A binder at this site had to cover exposed hydrophobic side chains on a largely helical surface while accommodating the acidic and basic groups around them. Burying the first kind is favorable, but burying a charge without a partner is costly. The target was a resolvase/invertase-type recombinase catalytic domain-containing protein from Bacillota, possibly just one domain of it, and the binder was an antibody Fv. All complexes were computer models, and all binding outcomes were predictions drawn from them.

Target: MEKYGYIRVSTKDQNPERQSAAFEKYGIRSENVYLDKASGKNFERPAYQKMLKMVKKGDVITIKSIDRLGRNYGEILDQWRFITKDLSAGIEVLDIIILFI

Starting Fv: VH: EVQLVESGGGLVQPGGSLRLSCAASGFTSGIYFTHWVRQAPGKGLEWVAYIFSGASSISYADSVKGRFTISADTSKNTAYLQMNSLRAEDTAVYYCARWELPGPYDPSKDDLALEDYWGQGTLVTVSS VL: DIQMTQSPSSLSASVGDRVTITCRASQSIKKYLAWYQQKPGKAPKLLIYSASILQSGVPSRFSGSRSGTDFTLTISSLQPEDFATYYCQQEYSNPPTFGQGTKVEIK

In silico complex, binder last:
């Protein structure tokens, strides 16, 4: 089982060290942390896509908030289903209590 | 049995306030979206707001921004819609809906599916 | 806002007919479209999500397809319980807008 962290920051709020430190508390190695920076109006996630290629059955992805999976709830639900059903991996969301993990 | 029950609708004058509640029972997951969707009499559906569980991931329709506030009390398994500065065009049946997200993979269970649940609706009438 | 234009606004059909409802997005929404059924006095019910994926418990006579920004809900053999109003909703961009609805009446 590997644990991954995904971070997306805006150009105005570029302090990934705080988020990386939070992930280390949850046992996520720095080489398993993937970071995307928002750029203009485009929603490109190259690090997210790289992370998904590495994720295997039984692995766990940690994100700060659910909106890191998409811009709206349709995309969020689609990515959640892909990770949990197609990849058979877990998702942890730091902004809420994960009652069954 | 899984249920969503809306309450708090009624008659209110323009400029008034109401708070709608969406009480959930029979759910086992703590990971879900709660939506409010409204339907004016004889009209189509209009999305109003959503909140992810009890977290800060919230979105509003432009028509209600600044006037409506969605919130949740996870200890009571209840979502709320605080409606302020009500207008005649806010007159509608208000539905709450919940999209349950699959939990962590468990090979001893069937595949988890996305499930949607809707309440019965509560009528809000804004009349001068 | 992304506008969703449904057609027709209403239709009448007989039991057993093939019924097709279309929904056009004003701009790309990729596959992020849902179809709902609503009967009088009842809450909406999700039929299809992601353009073509049938929700659990929905009869196989319902299907959805996509061609660019045009989306189609098909009922292969209309049943008496299919008398309802159908809505599409895009889920790609906030606000997740609905189409205006299509009322299906049985002759």
């Amino acid at each position: 089982m590997e644990k991954y962290g995904y971070i997306r920051v805006s150009t105005k709020d570029q302090n990934p060290e705080r988020q990386s430190a939070a992930f280390e508390k949850y046992g996520i190695r720095s080489e398993n942390v993937y970071l995307d920076k928002a750029s203009g109006k485009n929603f490109e996630r190259p690090a997210y896509q790289k992370m998904l290629k590495m994720v295997k059955k039984g692995d766990v992805i940690t994100i700060k908030s659910i909106d890191r999976l998409g811009r709206n709830y349709g995309e969020i639900l689609d990515q959640w289903r892909f990770i949990t059903k197609d990849l058979s991996a877990g998702i942890e969301v730091l902004d809420i209590i994960i009652l069954f993990i | 049995e899984v249920q969503l029950v809306e309450s708090g609708g009624g008659l209110v004058q323009p400029g008034g306030s109401l708070r709608l509640s969406c009480a959930a029972s029979g759910f086992t997951s703590g990971i879900y979206f709660t939506h409010w969707v409204r339907q004016a009499p004889g009209k189509g559906l209009e999305w109003v707001a959503y909140i992810f569980s009890g977290a800060s991931s919230i979105s509003y329709a432009d028509s209600v921004k600044g006037r409506f506030t969605i919130s949740a009390d996870t200890s009571k398994n209840t979502a709320y819609l605080q409606m302020n500065s009500l207008r005649a065009e806010d007159t509608a049946v208000y539905y709450c809906a919940r999209w349950e997200l699959p939990g962590p993979y468990d090979p001893s269970k069937d595949d988890l599916a996305l499930e949607d649940y809707w309440g019965q609706g509560t009528l809000v009438t804004v009349s001068s | 806002d992304i506008q969703m234009t449904q057609s027709p606004s209403s239709l009448s059909a007989s039991v057993g007919d093939r019924v097709t409802i279309t929904c056009r997005a004003s701009q790309s929404i990729k596959k992020y479209l849902a179809w709902y059924q609503q009967k009088p006095g009842k809450a909406p019910k999700l039929l299809i999500y992601s353009a073509s994926i049938l929700q659990s418990g929905v009869p196989s006579r319902f299907s959805g397809s996509r061609s660019g920004t045009d989306f189609t809900l098909t009922i292969s053999s209309l049943q008496p319980e299919d008398f309802a109003t159908y809505y599409c909703q895009q889920e790609y961009s906030n606000p997740p807008t609905f189409g205006q609805g299509t009322k299906v009446e049985i002759k």

Numbering runs sequentially along each chain. HC and LC mark the antibody's heavy and light chains, and residues without either label belong to the target.

## HC F33->I and LC Y92->H

HC F33, in CDR-H1, lay against I66, Y73, I76 and L77, while LC Y92, in CDR-L3, hydrogen-bonded to R71 and N72. The mutant was predicted to impair binding. The isoleucine reached only Y73, and the histidine kept the N72 bond but lost R71. Reduced hydrophobic coverage was a plausible cause, though either mutation could have contributed.

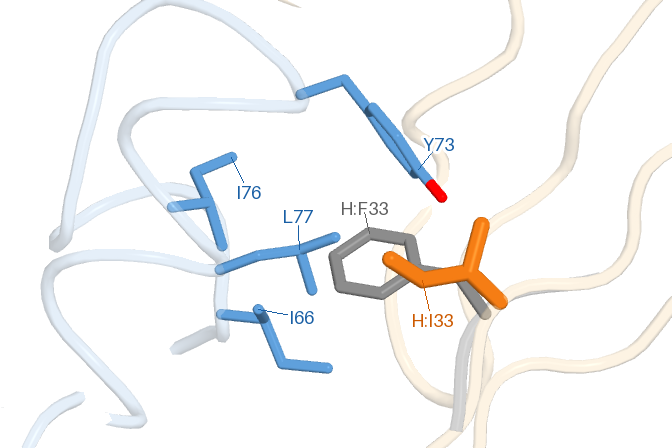
HC F33->I beside target I66, Y73, I76 and L77, with the old side chain gray, the new one orange and target residues blue. In every panel, a dashed line is a polar contact in that particular model; some don't hold up in repeat predictions, and the text doesn't count them.

## HC Y50->G and LC S93->I

HC Y50, in CDR-H2, rested on Y73, and LC S93 grazed N72. This mutant underperformed in silico. It could not be placed reliably on the target, so its contacts were unknown. Removing an aromatic ring beside Y73 may have left a cavity, but the isoleucine could also have interfered.

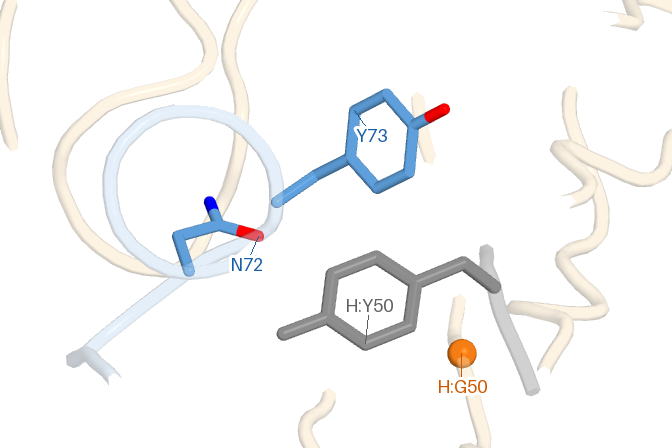
HC Y50->G with target N72 and Y73.

## HC A113->D and LC E91->L

HC A113, in CDR-H3, had no stable contact. LC E91 sat against Y73 and shared a backbone hydrogen bond with G74. The pair was predicted to improve binding and became the best design so far. The aspartate formed a salt bridge with R81 and touched K85, while the leucine preserved the glutamate's contacts. Pairing one charge and removing another from beside an aromatic ring could both have helped.

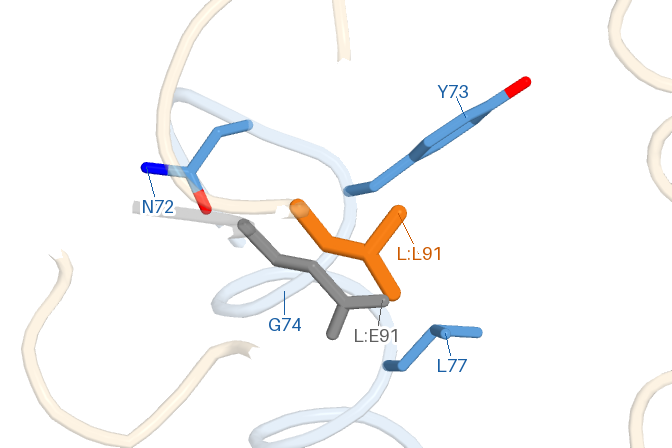
LC E91->L with target N72, Y73, G74 and L77.

## HC G54->N

HC G54, in CDR-H2, only brushed target L99. Predicted binding was essentially unchanged, and the mutation was dropped. The asparagine skimmed I96 and L99, probably too lightly to matter.

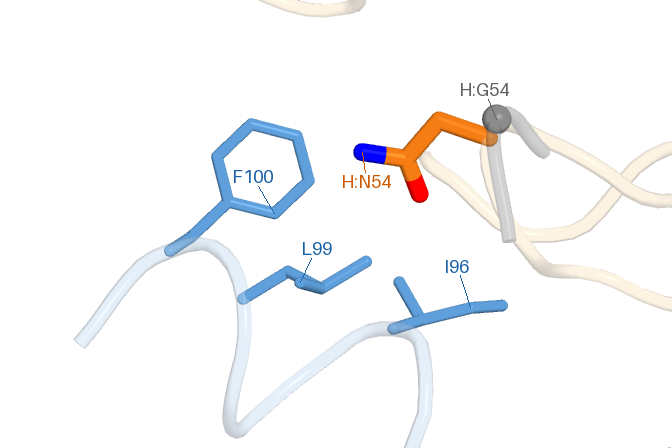
HC G54->N with target I96, L99 and F100.

## HC P102->V and LC Y32->H

HC P102, in CDR-H3, lay on W80 and hydrogen-bonded to it through the backbone. LC Y32, in CDR-L1, covered G74, E75 and D78. The mutant underperformed the best design so far in silico. The pose shifted, and the valine left W80, merely grazing F100. The histidine's hydrogen bonds to G74 and D78 apparently did not compensate, though the mutations' effects were not separated.

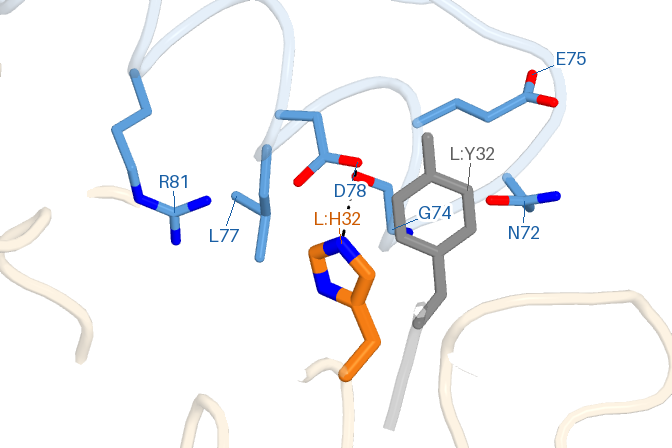
LC Y32->H with target N72, G74, E75, L77, D78 and R81.

## HC S56->E and HC L112->S

HC S56 lightly touched D95, as HC L112 did K85. The changes left predicted binding about level and were not kept. The glutamate found no partner, and the serine's backbone hydrogen-bonded to K85, an interaction that needs no particular side chain.

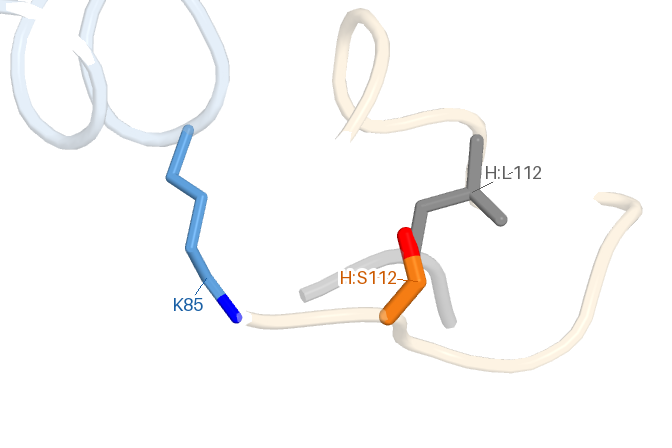
HC L112->S with target K85.

## HC W99->L

HC W99, in CDR-H3, pressed against Y73 and L77. The mutant outperformed the best design so far in silico and replaced it. The leucine kept only L77, but farther along the loop HC P102 and HC G103 gained contacts with K85. The smaller side chain may have let the loop settle more comfortably against the helix.

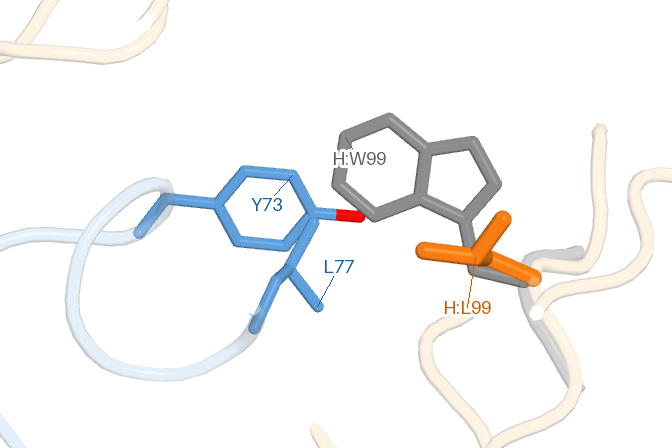
HC W99->L with target Y73 and L77.

## HC S108->P

HC S108, in CDR-H3, made no lasting contact with the target. Proline there was predicted to impair binding. It touched T84, and HC Y105 gained target E92, but HC P102 and HC G103 lost K85 and HC P104 lost S88. Proline's constrained backbone probably reshaped the loop.

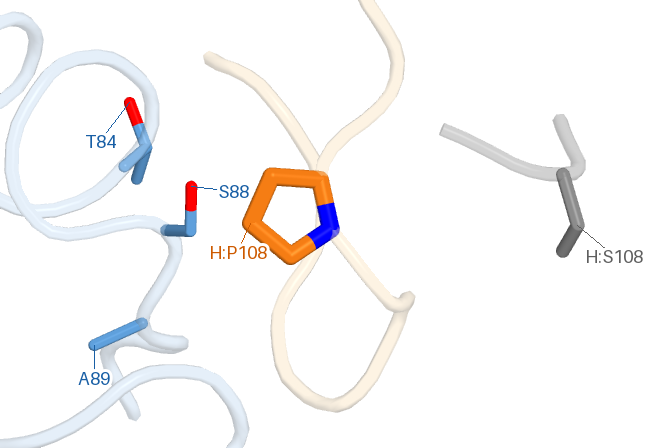
HC S108->P with target T84, S88 and A89, the old binder overlaid on the new pose.

## HC S108->P and LC P96->L

Neither HC S108 nor LC P96, in CDR-L3, consistently touched the target. Together the mutations made little difference in silico and were set aside. The new proline had no partner and the loop again lost K85 contacts, while the leucine reached Y73. Since the proline alone had been unfavorable, the leucine may have offset its cost.

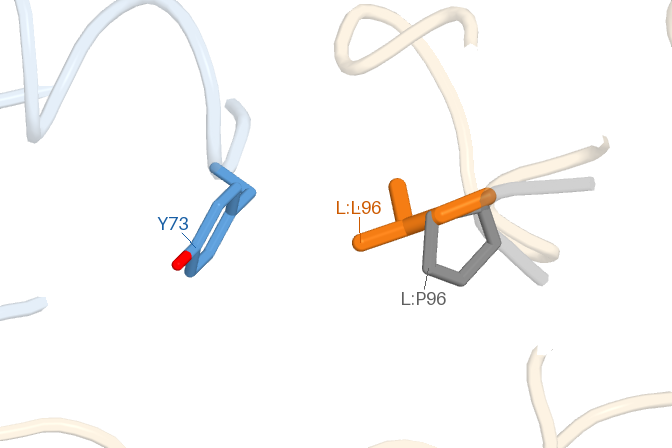
LC P96->L with target Y73.

## HC G54->N and HC A55->G

Both CDR-H2 residues had only glancing contact with target L99. The mutant performed comparably in silico and was not adopted. The asparagine now rested on L99 while the glycine touched nothing, suggesting that this edge contributed little.

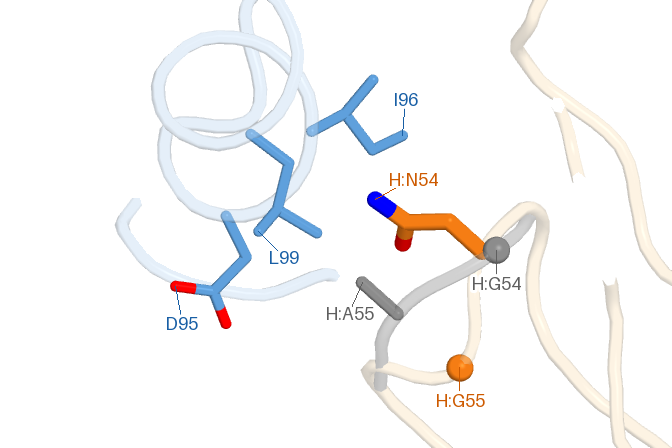
HC G54->N and HC A55->G with target D95, I96 and L99.

## HC S53->G and LC Y32->K

HC S53 contacted I96, and LC Y32 lay across G74, E75 and D78. Predicted binding held steady, so the best design so far stayed. The glycine lost I96. The lysine formed a salt bridge with D78, but LC K31 lost its own, so one charge pair probably just replaced another.

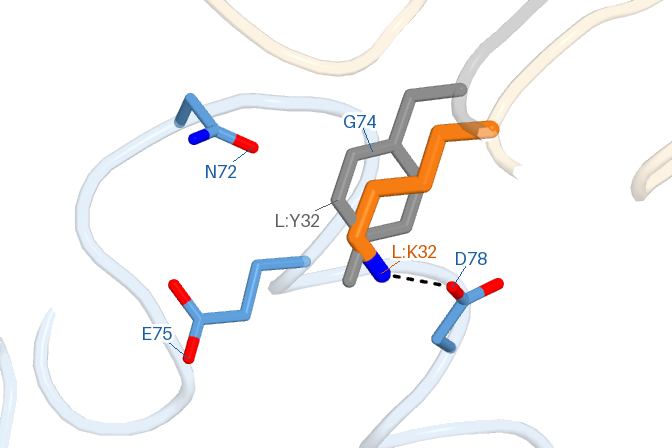
LC Y32->K with target N72, G74, E75 and D78.

## HC P104->E and LC L91->Q

HC P104 rested on S88 and A89, while LC L91 touched Y73 and bonded to the G74 backbone. These mutations were predicted to impair binding. The glutamate had no partner, CDR-H3 lost contacts with K85, and HC F33 lost L77. The glutamine kept the leucine's contacts but put a polar group beside Y73. Either loop disruption or that polarity could have been responsible.

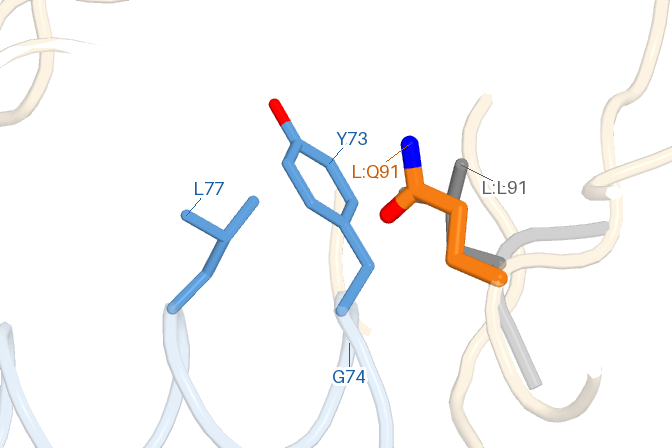
LC L91->Q with target Y73, G74 and L77.

## HC I31->N and LC P96->L

HC I31, in CDR-H1, leaned on W80, and LC P96 had no regular partner. The mutant outperformed the best design so far in silico and took its place. The asparagine stayed on W80, the leucine again reached Y73, and HC L114 gained R81. Added packing around Y73 fitted the earlier hint about this leucine, although the asparagine's share was unknown.

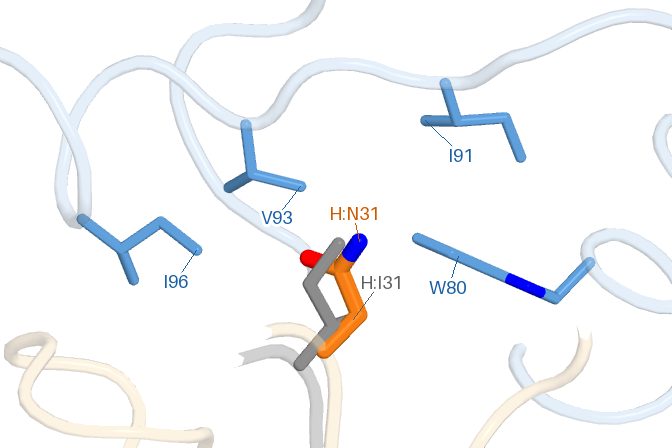
HC I31->N with target W80, I91, V93 and I96.

## HC G30->S and HC L112->I

HC G30 skimmed I96, and the backbone of HC L112 hydrogen-bonded to K85. No clear change in binding was predicted, and neither mutation was retained. Both contacts persisted, again suggesting that the side chain at HC 112 mattered little.

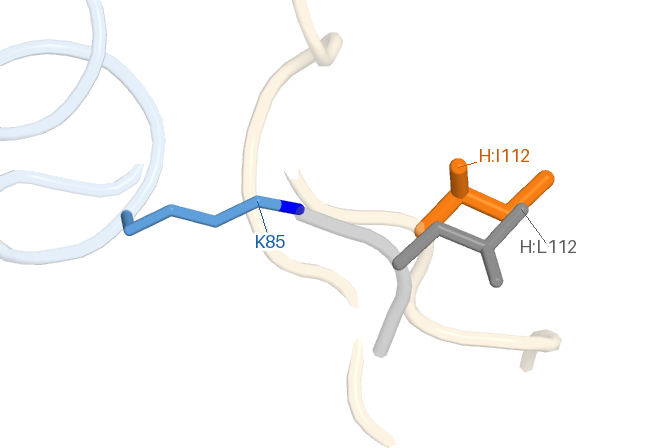
HC L112->I with target K85.

## HC D111->W

HC D111, in CDR-H3, formed a salt bridge with K85. The mutant was about equal in silico and was not carried forward. The tryptophan lay against K85 while neighboring loop contacts were lost. Packing on the lysine's hydrocarbon stem may have substituted for the charge pair.

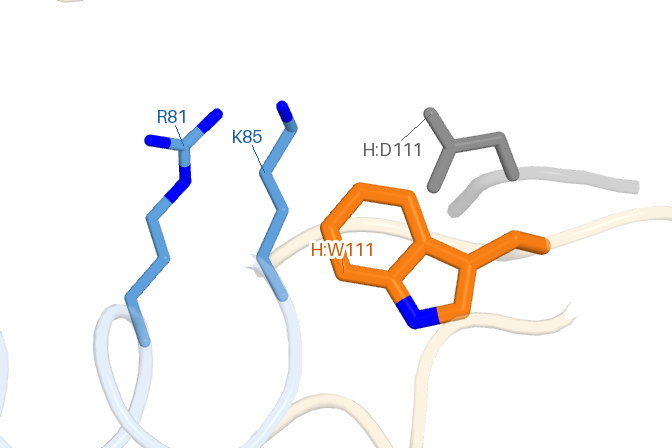
HC D111->W with target R81 and K85.

## HC H35->F and HC P102->L

HC H35, in CDR-H1, touched and hydrogen-bonded to Y73. HC P102 lay against W80 and K85, with its backbone bonded to W80. This mutant was predicted to impair binding severely. The phenylalanine touched Y73 but could not hydrogen-bond, and the leucine kept the backbone bond but lost the packing. HC F33 also lost L77. Both mutants lacking this proline fared worse, suggesting that its ring mattered, but each carried another mutation.

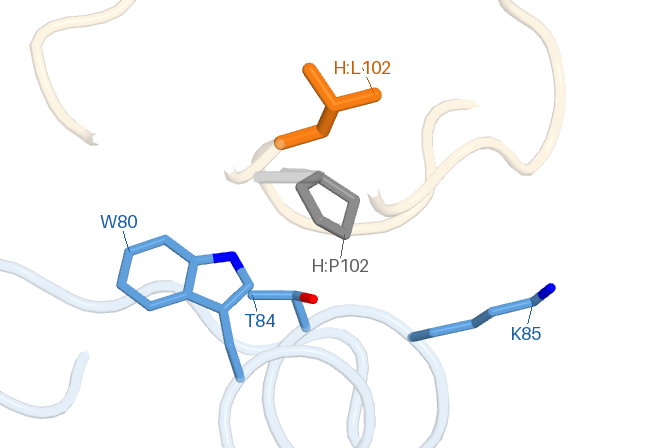
HC P102->L with target W80, T84 and K85.

## LC Y92->Q

By this stage LC Y92 only grazed N72. Glutamine had no appreciable effect on predicted binding and was not kept. Its backbone hydrogen-bonded to N72, and the tyrosine ring appeared dispensable in this design.

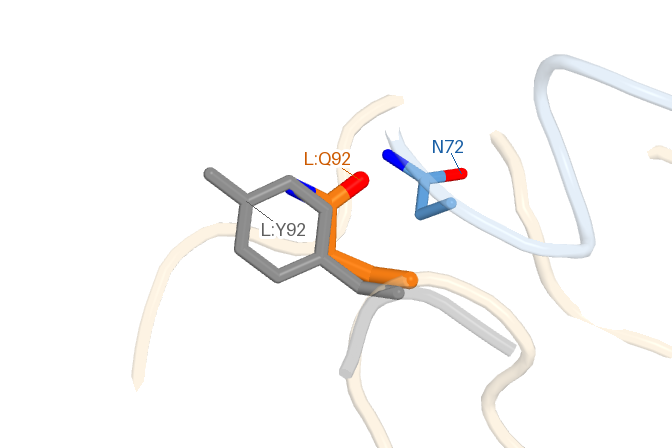
LC Y92->Q with target N72.

## HC S56->G and LC Y92->M

HC S56 brushed D95, and LC Y92 brushed N72. The mutant roughly matched the best design so far in silico and did not replace it. The glycine grazed I96 and the methionine N72, consistent with both positions being peripheral.

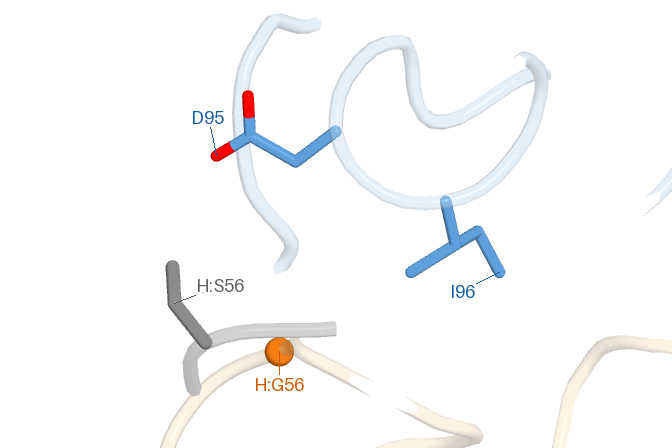
HC S56->G with target D95 and I96.

## The resulting design

The best design overall carried HC I31->N, HC W99->L, HC A113->D, LC E91->L and LC P96->L. It outperformed the starting Fv in silico by a wide margin, and its interface was modeled with confidence.

Final Fv: VH: EVQLVESGGGLVQPGGSLRLSCAASGFTSGNYFTHWVRQAPGKGLEWVAYIFSGASSISYADSVKGRFTISADTSKNTAYLQMNSLRAEDTAVYYCARLELPGPYDPSKDDLDLEDYWGQGTLVTVSS VL: DIQMTQSPSSLSASVGDRVTITCRASQSIKKYLAWYQQKPGKAPKLLIYSASILQSGVPSRFSGSRSGTDFTLTISSLQPEDFATYYCQQLYSNPLTFGQGTKVEIK

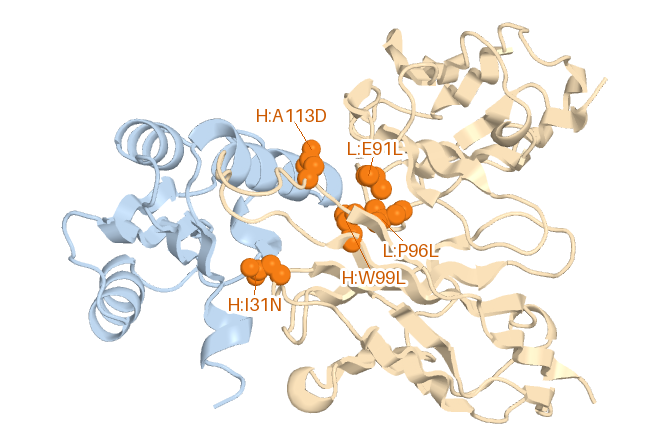
The final complex, with the target pale blue, the binder pale orange and side chains that differ from the start as orange spheres.

The predictions favored enclosing the hydrophobic patch of I66, Y73, I76 and L77. That meant aromatic rings at HC 33, HC 50 and HC 52, a hydrogen-bonding histidine at HC 35, and leucines at LC 91 and LC 96. At HC 99, leucine was preferred to the bulkier tryptophan. Around W80 through A89, the models favored keeping the CDR-H3 prolines at HC 102 and HC 104. Complementary charges lined the edge, with HC D113 facing R81, LC K31 facing D78, and the replaceable HC D111 facing K85. Several of these preferences rested on paired mutations or modeled contacts alone.

The predictions argued against shrinking the aromatics on the patch, placing a charged or polar side chain at LC 91, and adding proline at HC 108. Changes at HC 53 to 56, HC 112 and, in later designs, LC 92 were tolerated but offered no predicted gain.